Side-chain replacements in a nanobody designed against Lysobacter TrpR

The starting design is a 118-residue nanobody (VHH), modelled with its three CDR loops and part of its framework against a mostly helical surface of TrpR from Lysobacter. The structures and outcomes described here are plausible predictions from a structural model, and none has been verified by measurement.

Target sequence: MKRRIAETENSPDELDPLASAFSALRDPAEVRAFLLDLCTPAELEAMTDRWLVVPLLLQRIPYREIHERTQVSVTTIGRVARTIEYGAGGYAAAIARSGTGPA

Starting design: QVQLVESGGGLVQAGGSLRLSCAASGSNVNILFYGWYRQAPGKQRDFLAVITRGGNTVYADSVKGRFTISRDNAKNTAYLQMNSLKVEDTAVYYCAALAYDSGFTFYWGQGTQVTVSS

This is the structural model for those sequences.
């Protein structure tokens, strides 16, 4: 895992080219392939763990049961929940676009 | 538990502005994020914008720069400021919110009509 340098500037320019590459991909198969190329297995595991928690939270499943089903730590589950609420809006946008409401 | 009521829709000339409001009410109102959507006749509902409790926002490309989502946490209300309106913006506008009470629940408003005339 590349060490995130939270104390140094992580300018929008550094992240913007990567975000643009993701947004150019057309479907889940292309995104899957890109993630496999971009990430180590440990990075993929951490990311998929975080996303697995989201639909379970939306189904009102208690944190302890989410932990039992997924083996994701309660600390990580709590972080995901706080990020839905206080994060950059990426989880919120993904939830909003993924059709959780009437369509 | 939570009800969302949109207001502020109506008829407006192209190039004009409107501000939509979405008031959340009920017992234990605890809104994690609000979203705005619209649906034009014969089309699918489109995502427009979302705002987290912390004030961070994400916009659809089609409205970026013209529309601004905001929220007043004390009033449990979200807003959509719509500037430089175009005829293509004509739609029913919906507010939605993810709320927490003992789990997450997604609520929808009934919608408010916005009509942009040329």
């Amino acid at each position: 895992m590349k060490r995130r340098i939270a104390e140094t500037e992580n300018s929008p320019d550094e992240l913007d080219p990567l975000a643009s590459a993701f947004s150019a991909l057309r479907d889940p198969a292309e995104v899957r392939a890109f993630l496999l190329d971009l990430c180590t297995p440990a990075e993929l595991e951490a990311m998929t763990d975080r996303w697995l928690v989201v639909p379970l939270l939306l189904q009102r499943i208690p944190y302890r049961e989410i932990h039992e089903r997924t083996q994701v730590s309660v600390t990580t589950i709590g972080r995901v929940a706080r990020t839905i609420e206080y994060g950059a809006g990426g989880y919120a946008a993904a939830i909003a676009r993924s059709g959780t409401g009437p369509a | 538990q939570v009800q969302l009521v949109e207001s502020g829709g109506g008829l407006v000339q192209a190039g004009g502005s409107l501000r939509l409001s979405c008031a959340a009410s009920g017992s234990n109102v605890n809104i994690l994020f609000y979203g705005w959507y619209r649906q034009a006749p014969g089309k699918q509902r489109d995502f427009l914008a979302v705002i987290t409790r912390g004030g961070n926002t994400v916009y659809a490309d089609s409205v970026k720069g013209r529309f601004t989502i905001s929220r007043d946490n004390a009033k449990n209300t979200a807003y959509l400021q719509m500037n430089s309106l175009k005829v293509e913006d004509t739609a029913v506008y919906y507010c939605a919110a993810l709320a927490y009470d003992s789990g997450f629940t997604f609520y929808w408003g009934q919608g408010t009509q916005v009509t942009v005339s040329s």

Residues are numbered sequentially along each chain, not by an antibody scheme. The binder's CDR1 lies against target I84, E85, A92 and I95. CDR2 follows the target from E85 through a short loop to A93, with binder R53 forming a salt bridge to E85. Framework Y37 and F47 cover target A96, while CDR3 reaches target L57, L58 and R60. Every replacement is in the binder, and each variant is built on the running best and compared with it.

L98I changes a CDR3 leucine that rests on target L58. The variant gives a predicted loss of affinity. Isoleucine meets target A96 instead, and in CDR2, R53 and N56 give up contacts with target E85 to G87. Branching closer to the backbone probably suits the reach toward L58 less well. Leucine stays.

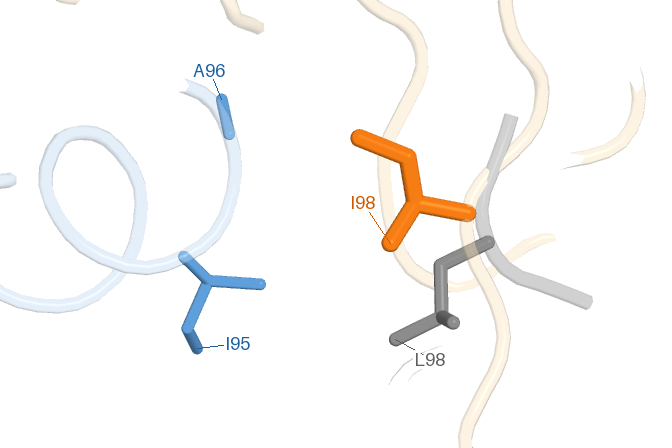
L98I near target I95 and A96, with the old binder laid onto the new pose, the old side chain gray, the new one orange and target residues blue. Each close-up shows one of several predicted models, with close polar atoms joined by dashes; the description keeps to bonds found in a majority of the models.

T57A shortens a CDR2 threonine that only grazes target A88. Think of it as an upgrade to predicted binding. Alanine makes no lasting contact, but binder T52 gains a hydrogen bond to the backbone of target G87. The benefit seems indirect, perhaps from CDR2 settling better against the target loop. T57A is carried forward.

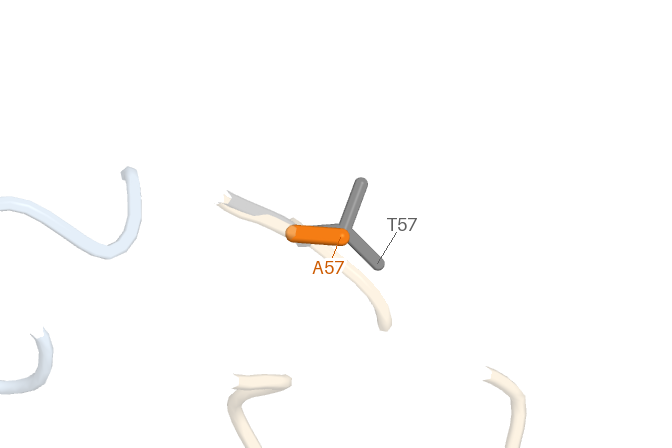
T57A, with no target residue near enough to be drawn.

V58T puts a hydroxyl on a CDR2 valine that sits against target G89 and A93. Benchmarked against the running best, the variant ranks far lower for predicted binding. Threonine keeps A93 but leaves G89, and binder G103 loses its backbone hydrogen bond to target R60. The two side chains are similar in shape, so the likely cost is a polar group on a nonpolar patch. Valine stays.

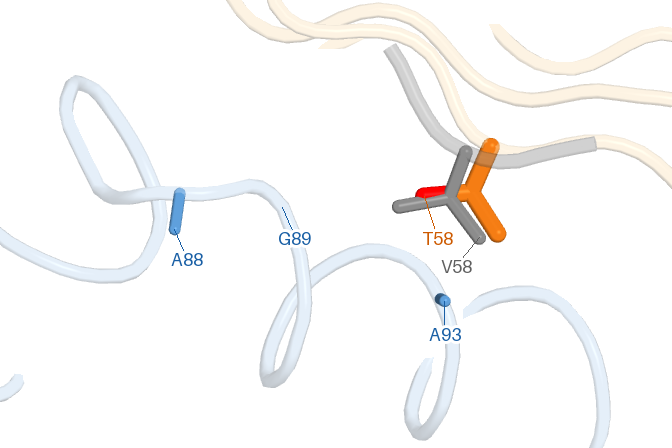
V58T with target A88, G89 and A93.

L32A+T52I changes a CDR1 leucine touching target E85 and the CDR2 threonine bonded to the backbone of target G87. Per the model, binding moves upward. A32 still touches E85, and I52 trades the hydrogen bond for contact along target E85, Y86, G87 and G89. Binder G54 gains a backbone hydrogen bond with E85, while S102 loses its bond to target R60. Broader cover of the loop may help, but neither replacement can be credited separately. Both enter the running best.

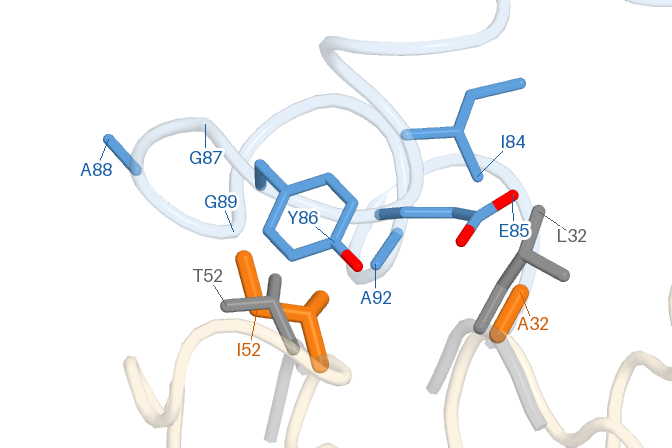
T52I and L32A with target I84 through G89 and A92.

F33W+G54T enlarges the CDR1 phenylalanine lying on target I84, A92 and I95, and adds a side chain to the CDR2 glycine bonded to target E85. The result is a large predicted loss of affinity. Tryptophan exchanges I84 for target A96. T54 touches target Y86 but lacks the backbone bond, and binder I52 and R53 also lose contacts with E85. Either added bulk could be unseating CDR2, and the pair is dropped.

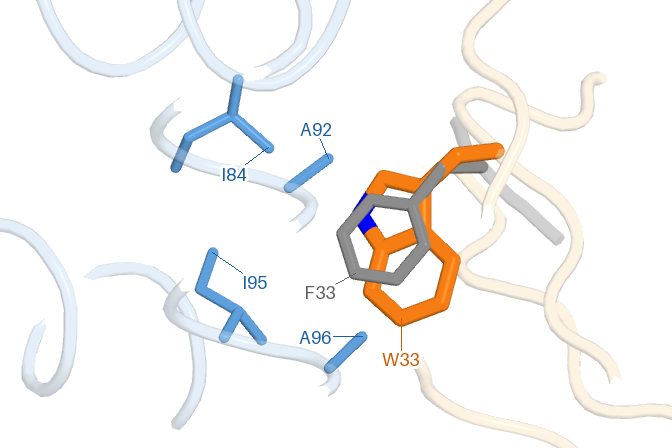
F33W with target I84, A92, I95 and A96.

F104M replaces a CDR3 ring that contacts target L57, L58, A81 and I84. In the model, this is a downgrade to binding. Methionine keeps those neighbours and adds a backbone hydrogen bond with L57, though binder G103 loses its bond to target R60. The contacts do not clearly explain the result; a rigid ring may fill this hydrophobic patch better than a flexible chain. Phenylalanine stays.

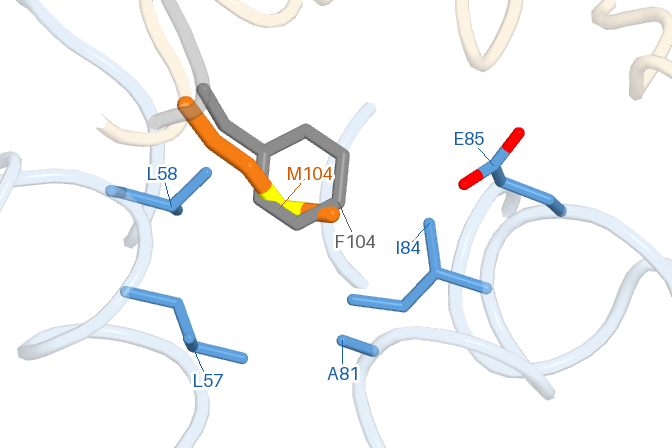
F104M with target L57, L58, A81, I84 and E85.

G54E places an acid at the CDR2 glycine whose backbone pairs with target E85. Against the running best, the variant ranks lower for predicted binding. The backbone bond survives, and E54 touches target Y86. Charge repulsion from E85 is possible, but the threonine-bearing variant also fared poorly, so the loop may simply need the backbone freedom of glycine. G54 stays.

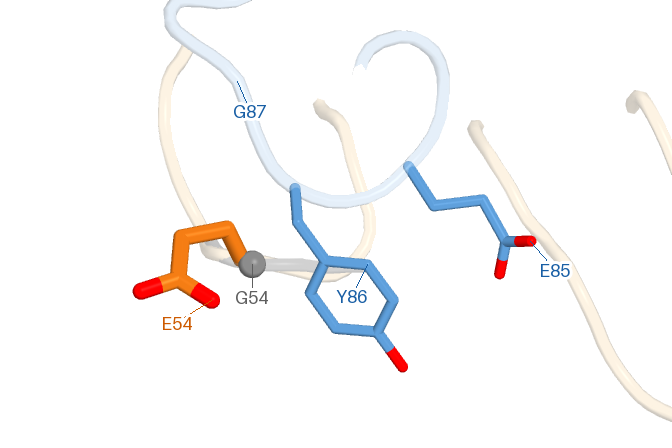
G54E with target E85, Y86 and G87.

V50W swaps a CDR2 valine nestled against target A92, A93 and A96 for the largest side chain. Modelled binding moves sharply downward. The model cannot place this variant reliably, so its contacts are unknown. These alanines let the target helix come very close, probably leaving no room for an indole ring. Valine stays.

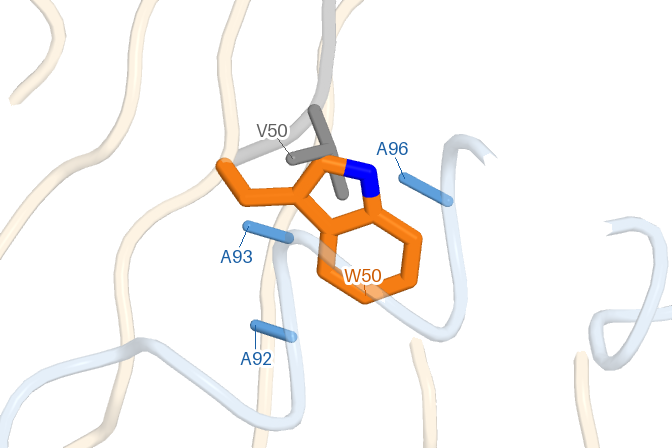
V50W with target A92, A93 and A96.

A32R introduces a long, positive side chain at the CDR1 alanine touching target E85. The variant gives a large predicted loss of affinity. Arginine does form a salt bridge with E85, but binder D101 loses its own with target R60, G103 loses its bond to R60, and F104 leaves target A81. Accommodating arginine appears to disturb CDR3 more than the new charge pair repays. Alanine stays.

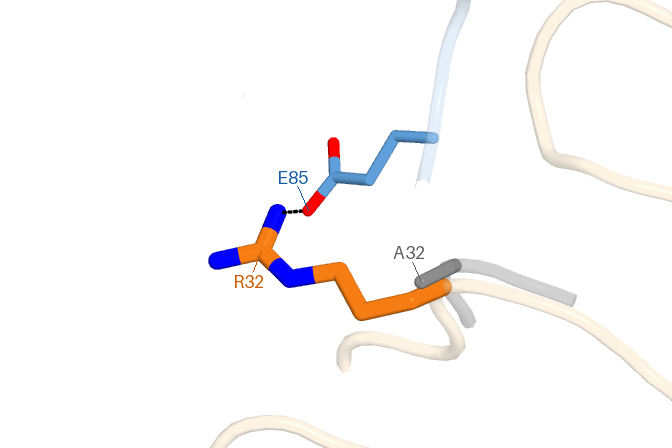
A32R with target E85.

L98G removes the CDR3 side chain resting on target L58. Think of it as a downgrade to predicted binding. Glycine has no stable contact, binder D101 and G103 lose their links to target R60, and F104 leaves target L57. Binder Y100 gains a hydrogen bond to target E85, evidently too little compensation. As with isoleucine, losing L58 is a likely cause. Leucine stays.

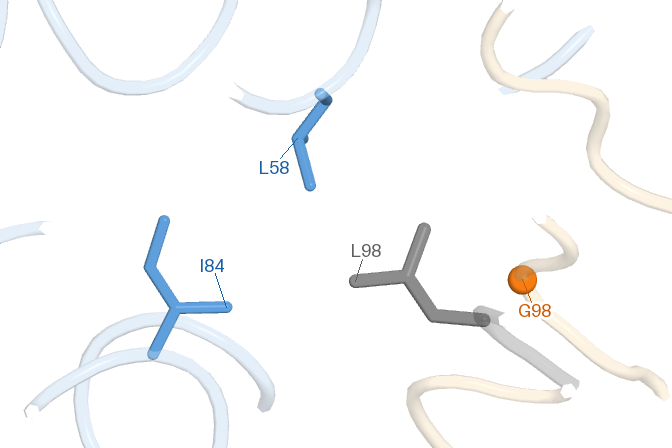
L98G with target L58 and I84.

N30D puts a negative charge on a CDR1 asparagine that has no persistent contact with the target. Benchmarked against the running best, the variant ranks higher for predicted binding. Aspartate only brushes target R60, but the pose shifts. Binder F33 gains target L58, and Y100 gains L57 and L58, while A32 leaves target E85 and R53 loses its backbone bond there and its contact with Y86. Attraction to R60 may favor a pose that covers the leucines better. N30D is carried forward.

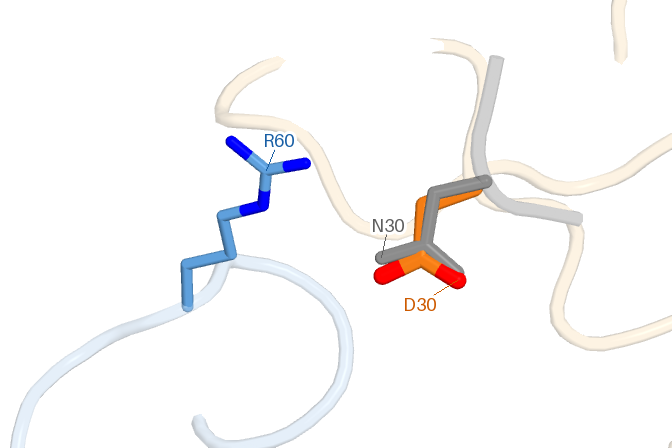
N30D near target R60, with the old binder laid onto the new pose.

R53L removes the charge from the CDR2 arginine that touches target E85 and forms a salt bridge with it. Per the model, binding moves neither up nor down to any clear degree. Leucine still lies against E85, which suggests that the salt bridge adds little beyond the contact itself. The running best keeps arginine.

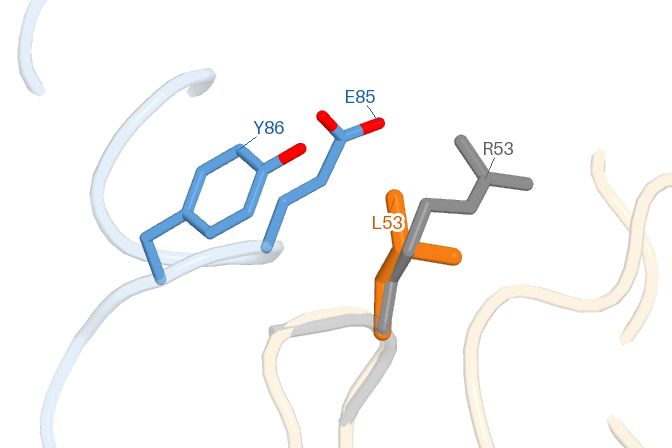
R53L with target E85 and Y86.

F106T shrinks a CDR3 phenylalanine lying on target I95 and A96. The variant gives approximate parity in predicted affinity. Threonine makes no lasting contact, and binder F104 also leaves I95. The contacts do not explain why this costs so little, though the ring may be peripheral to the interface. The replacement is not adopted.

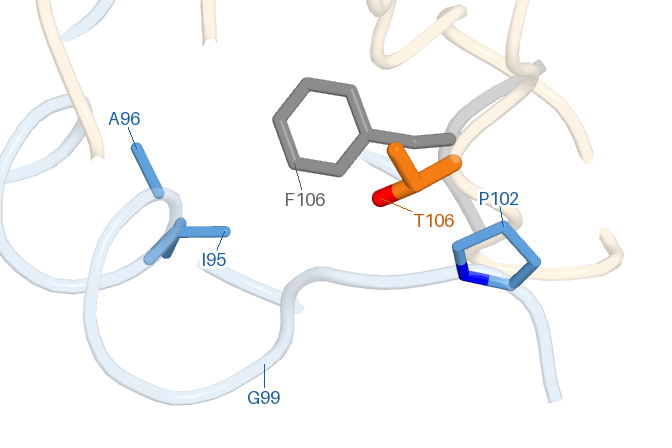
F106T with target I95, A96, G99 and P102.

L98F puts a ring in place of the CDR3 leucine on target L58. Think of it as a roughly neutral edit for predicted binding. F98 keeps L58 and gains target I95, which binder F104 gives up. Unlike isoleucine and glycine, phenylalanine still reaches L58, and that seems to be what this position requires. Leucine stays.

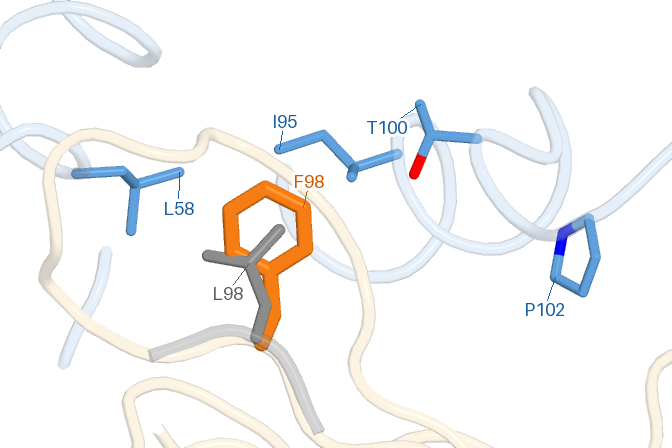
L98F with target L58, I95, T100 and P102.

Y100F+F106Y removes one CDR3 hydroxyl and adds another. Binder Y100 lies against target L57, L58 and R60, with hydrogen bonds to E85 and, through its backbone, to R60; F106 covers target I95 and A96. Compared with the running best, the variant ranks lower for predicted binding. F100 loses both bonds and L57, Y106 only skims the target, and binder V50 leaves A96. Since threonine is tolerated at 106, the lost Y100 hydroxyl is the likelier cause, but it is not tested alone. Neither replacement is kept.

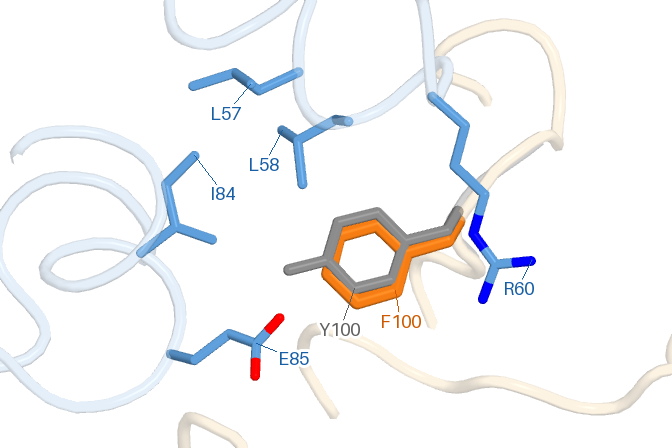
Y100F with target L57, L58, R60, I84 and E85.

D101E+S102V changes neighbouring CDR3 residues: an aspartate whose backbone bonds to that of target L58, and a serine that grazes target Q59. Modelled binding stays about level. E101 keeps the bond, and V102 is just as marginal at Q59. A backbone bond can survive a change of side chain, which probably explains the tolerance. The running best is unchanged.

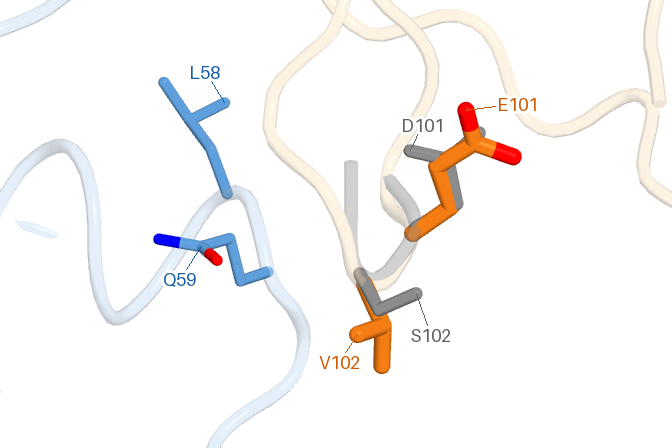
D101E and S102V with target L58 and Q59.

A32L+F33H restores leucine at a CDR1 alanine now just brushing target L58, and puts histidine at the phenylalanine covering target L58, I84 and A92. The pair gives a large predicted loss of affinity. L32 meets I84 and E85, while H33 bonds to the I84 backbone and keeps A92 but leaves L58. Binder Y100 loses target L57, L58 and its bond to E85. A polar ring on a hydrophobic patch, crowding at 32, or both may be responsible. Both are dropped.

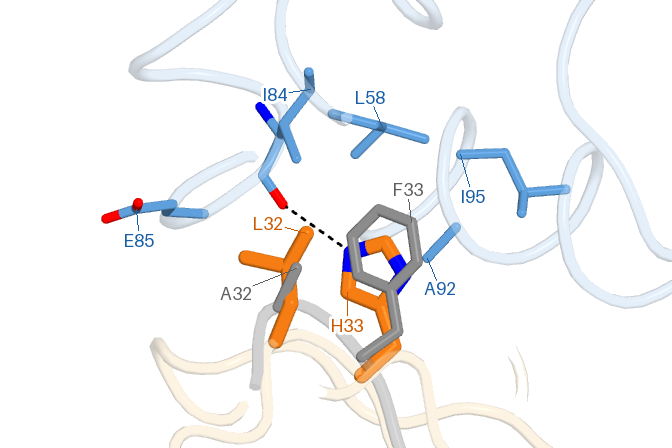
F33H and A32L with target L58, I84, E85, A92 and I95.

D30E lengthens the CDR1 aspartate that lightly touches target R60. In the model, this is a roughly neutral edit for binding. Glutamate forms a salt bridge with R60, while binder Y100 leaves target L57. These changes may offset each other, or a nearby negative charge may already be enough. Aspartate stays.

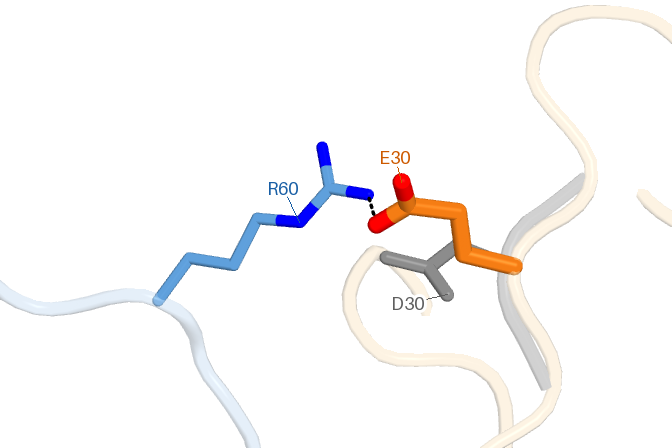
D30E with target R60.

The best design overall carries N30D+L32A+T52I+T57A. Its predicted binding is far better than that of the starting design, and the model is confident in its interface.

Final design: QVQLVESGGGLVQAGGSLRLSCAASGSNVDIAFYGWYRQAPGKQRDFLAVIIRGGNAVYADSVKGRFTISRDNAKNTAYLQMNSLKVEDTAVYYCAALAYDSGFTFYWGQGTQVTVSS

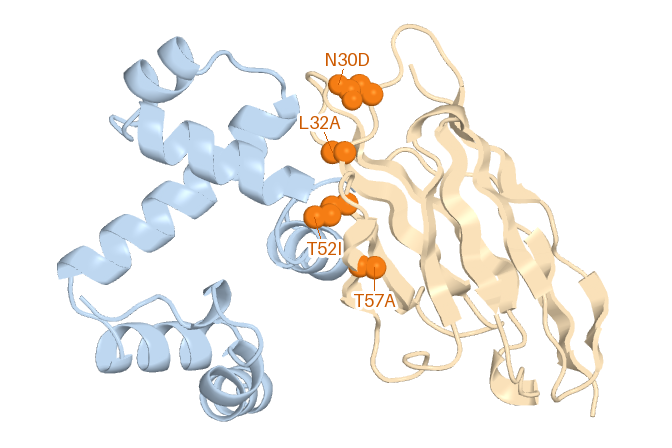
The whole final complex, with the target pale blue, the binder pale orange and side chains that differ from the start as orange spheres.

Against this target, the predictions favor hydrophobic cover of L58, I84 and I95. The binder supplies it with phenylalanine at 33 and 104, and leucine or phenylalanine at 98. Binder Y100 adds cover of target L57 and L58 while bonding to R60 and E85. The target's G89, A92, A93 and A96 suit compact, nonpolar valines at binder 50 and 58, with framework Y37 and F47 alongside on A96. Along target E85 to G89, the favored CDR2 has isoleucine at 52, glycine at 54 and alanine at 57. In CDR1, the predictions favor an acid at 30, near target R60, and a small residue at 32, although A32 and I52 were introduced together.

The predictions argue against great bulk at binder 50, a hydroxyl at 58, arginine at 32, the side chains tried at 54, methionine at 104, and a residue at 98 that misses target L58. Positions 53, 101, 102 and 106 appear more forgiving. An added salt bridge or hydrogen bond does not by itself improve predicted binding here, and is best judged by what happens to the surrounding contacts.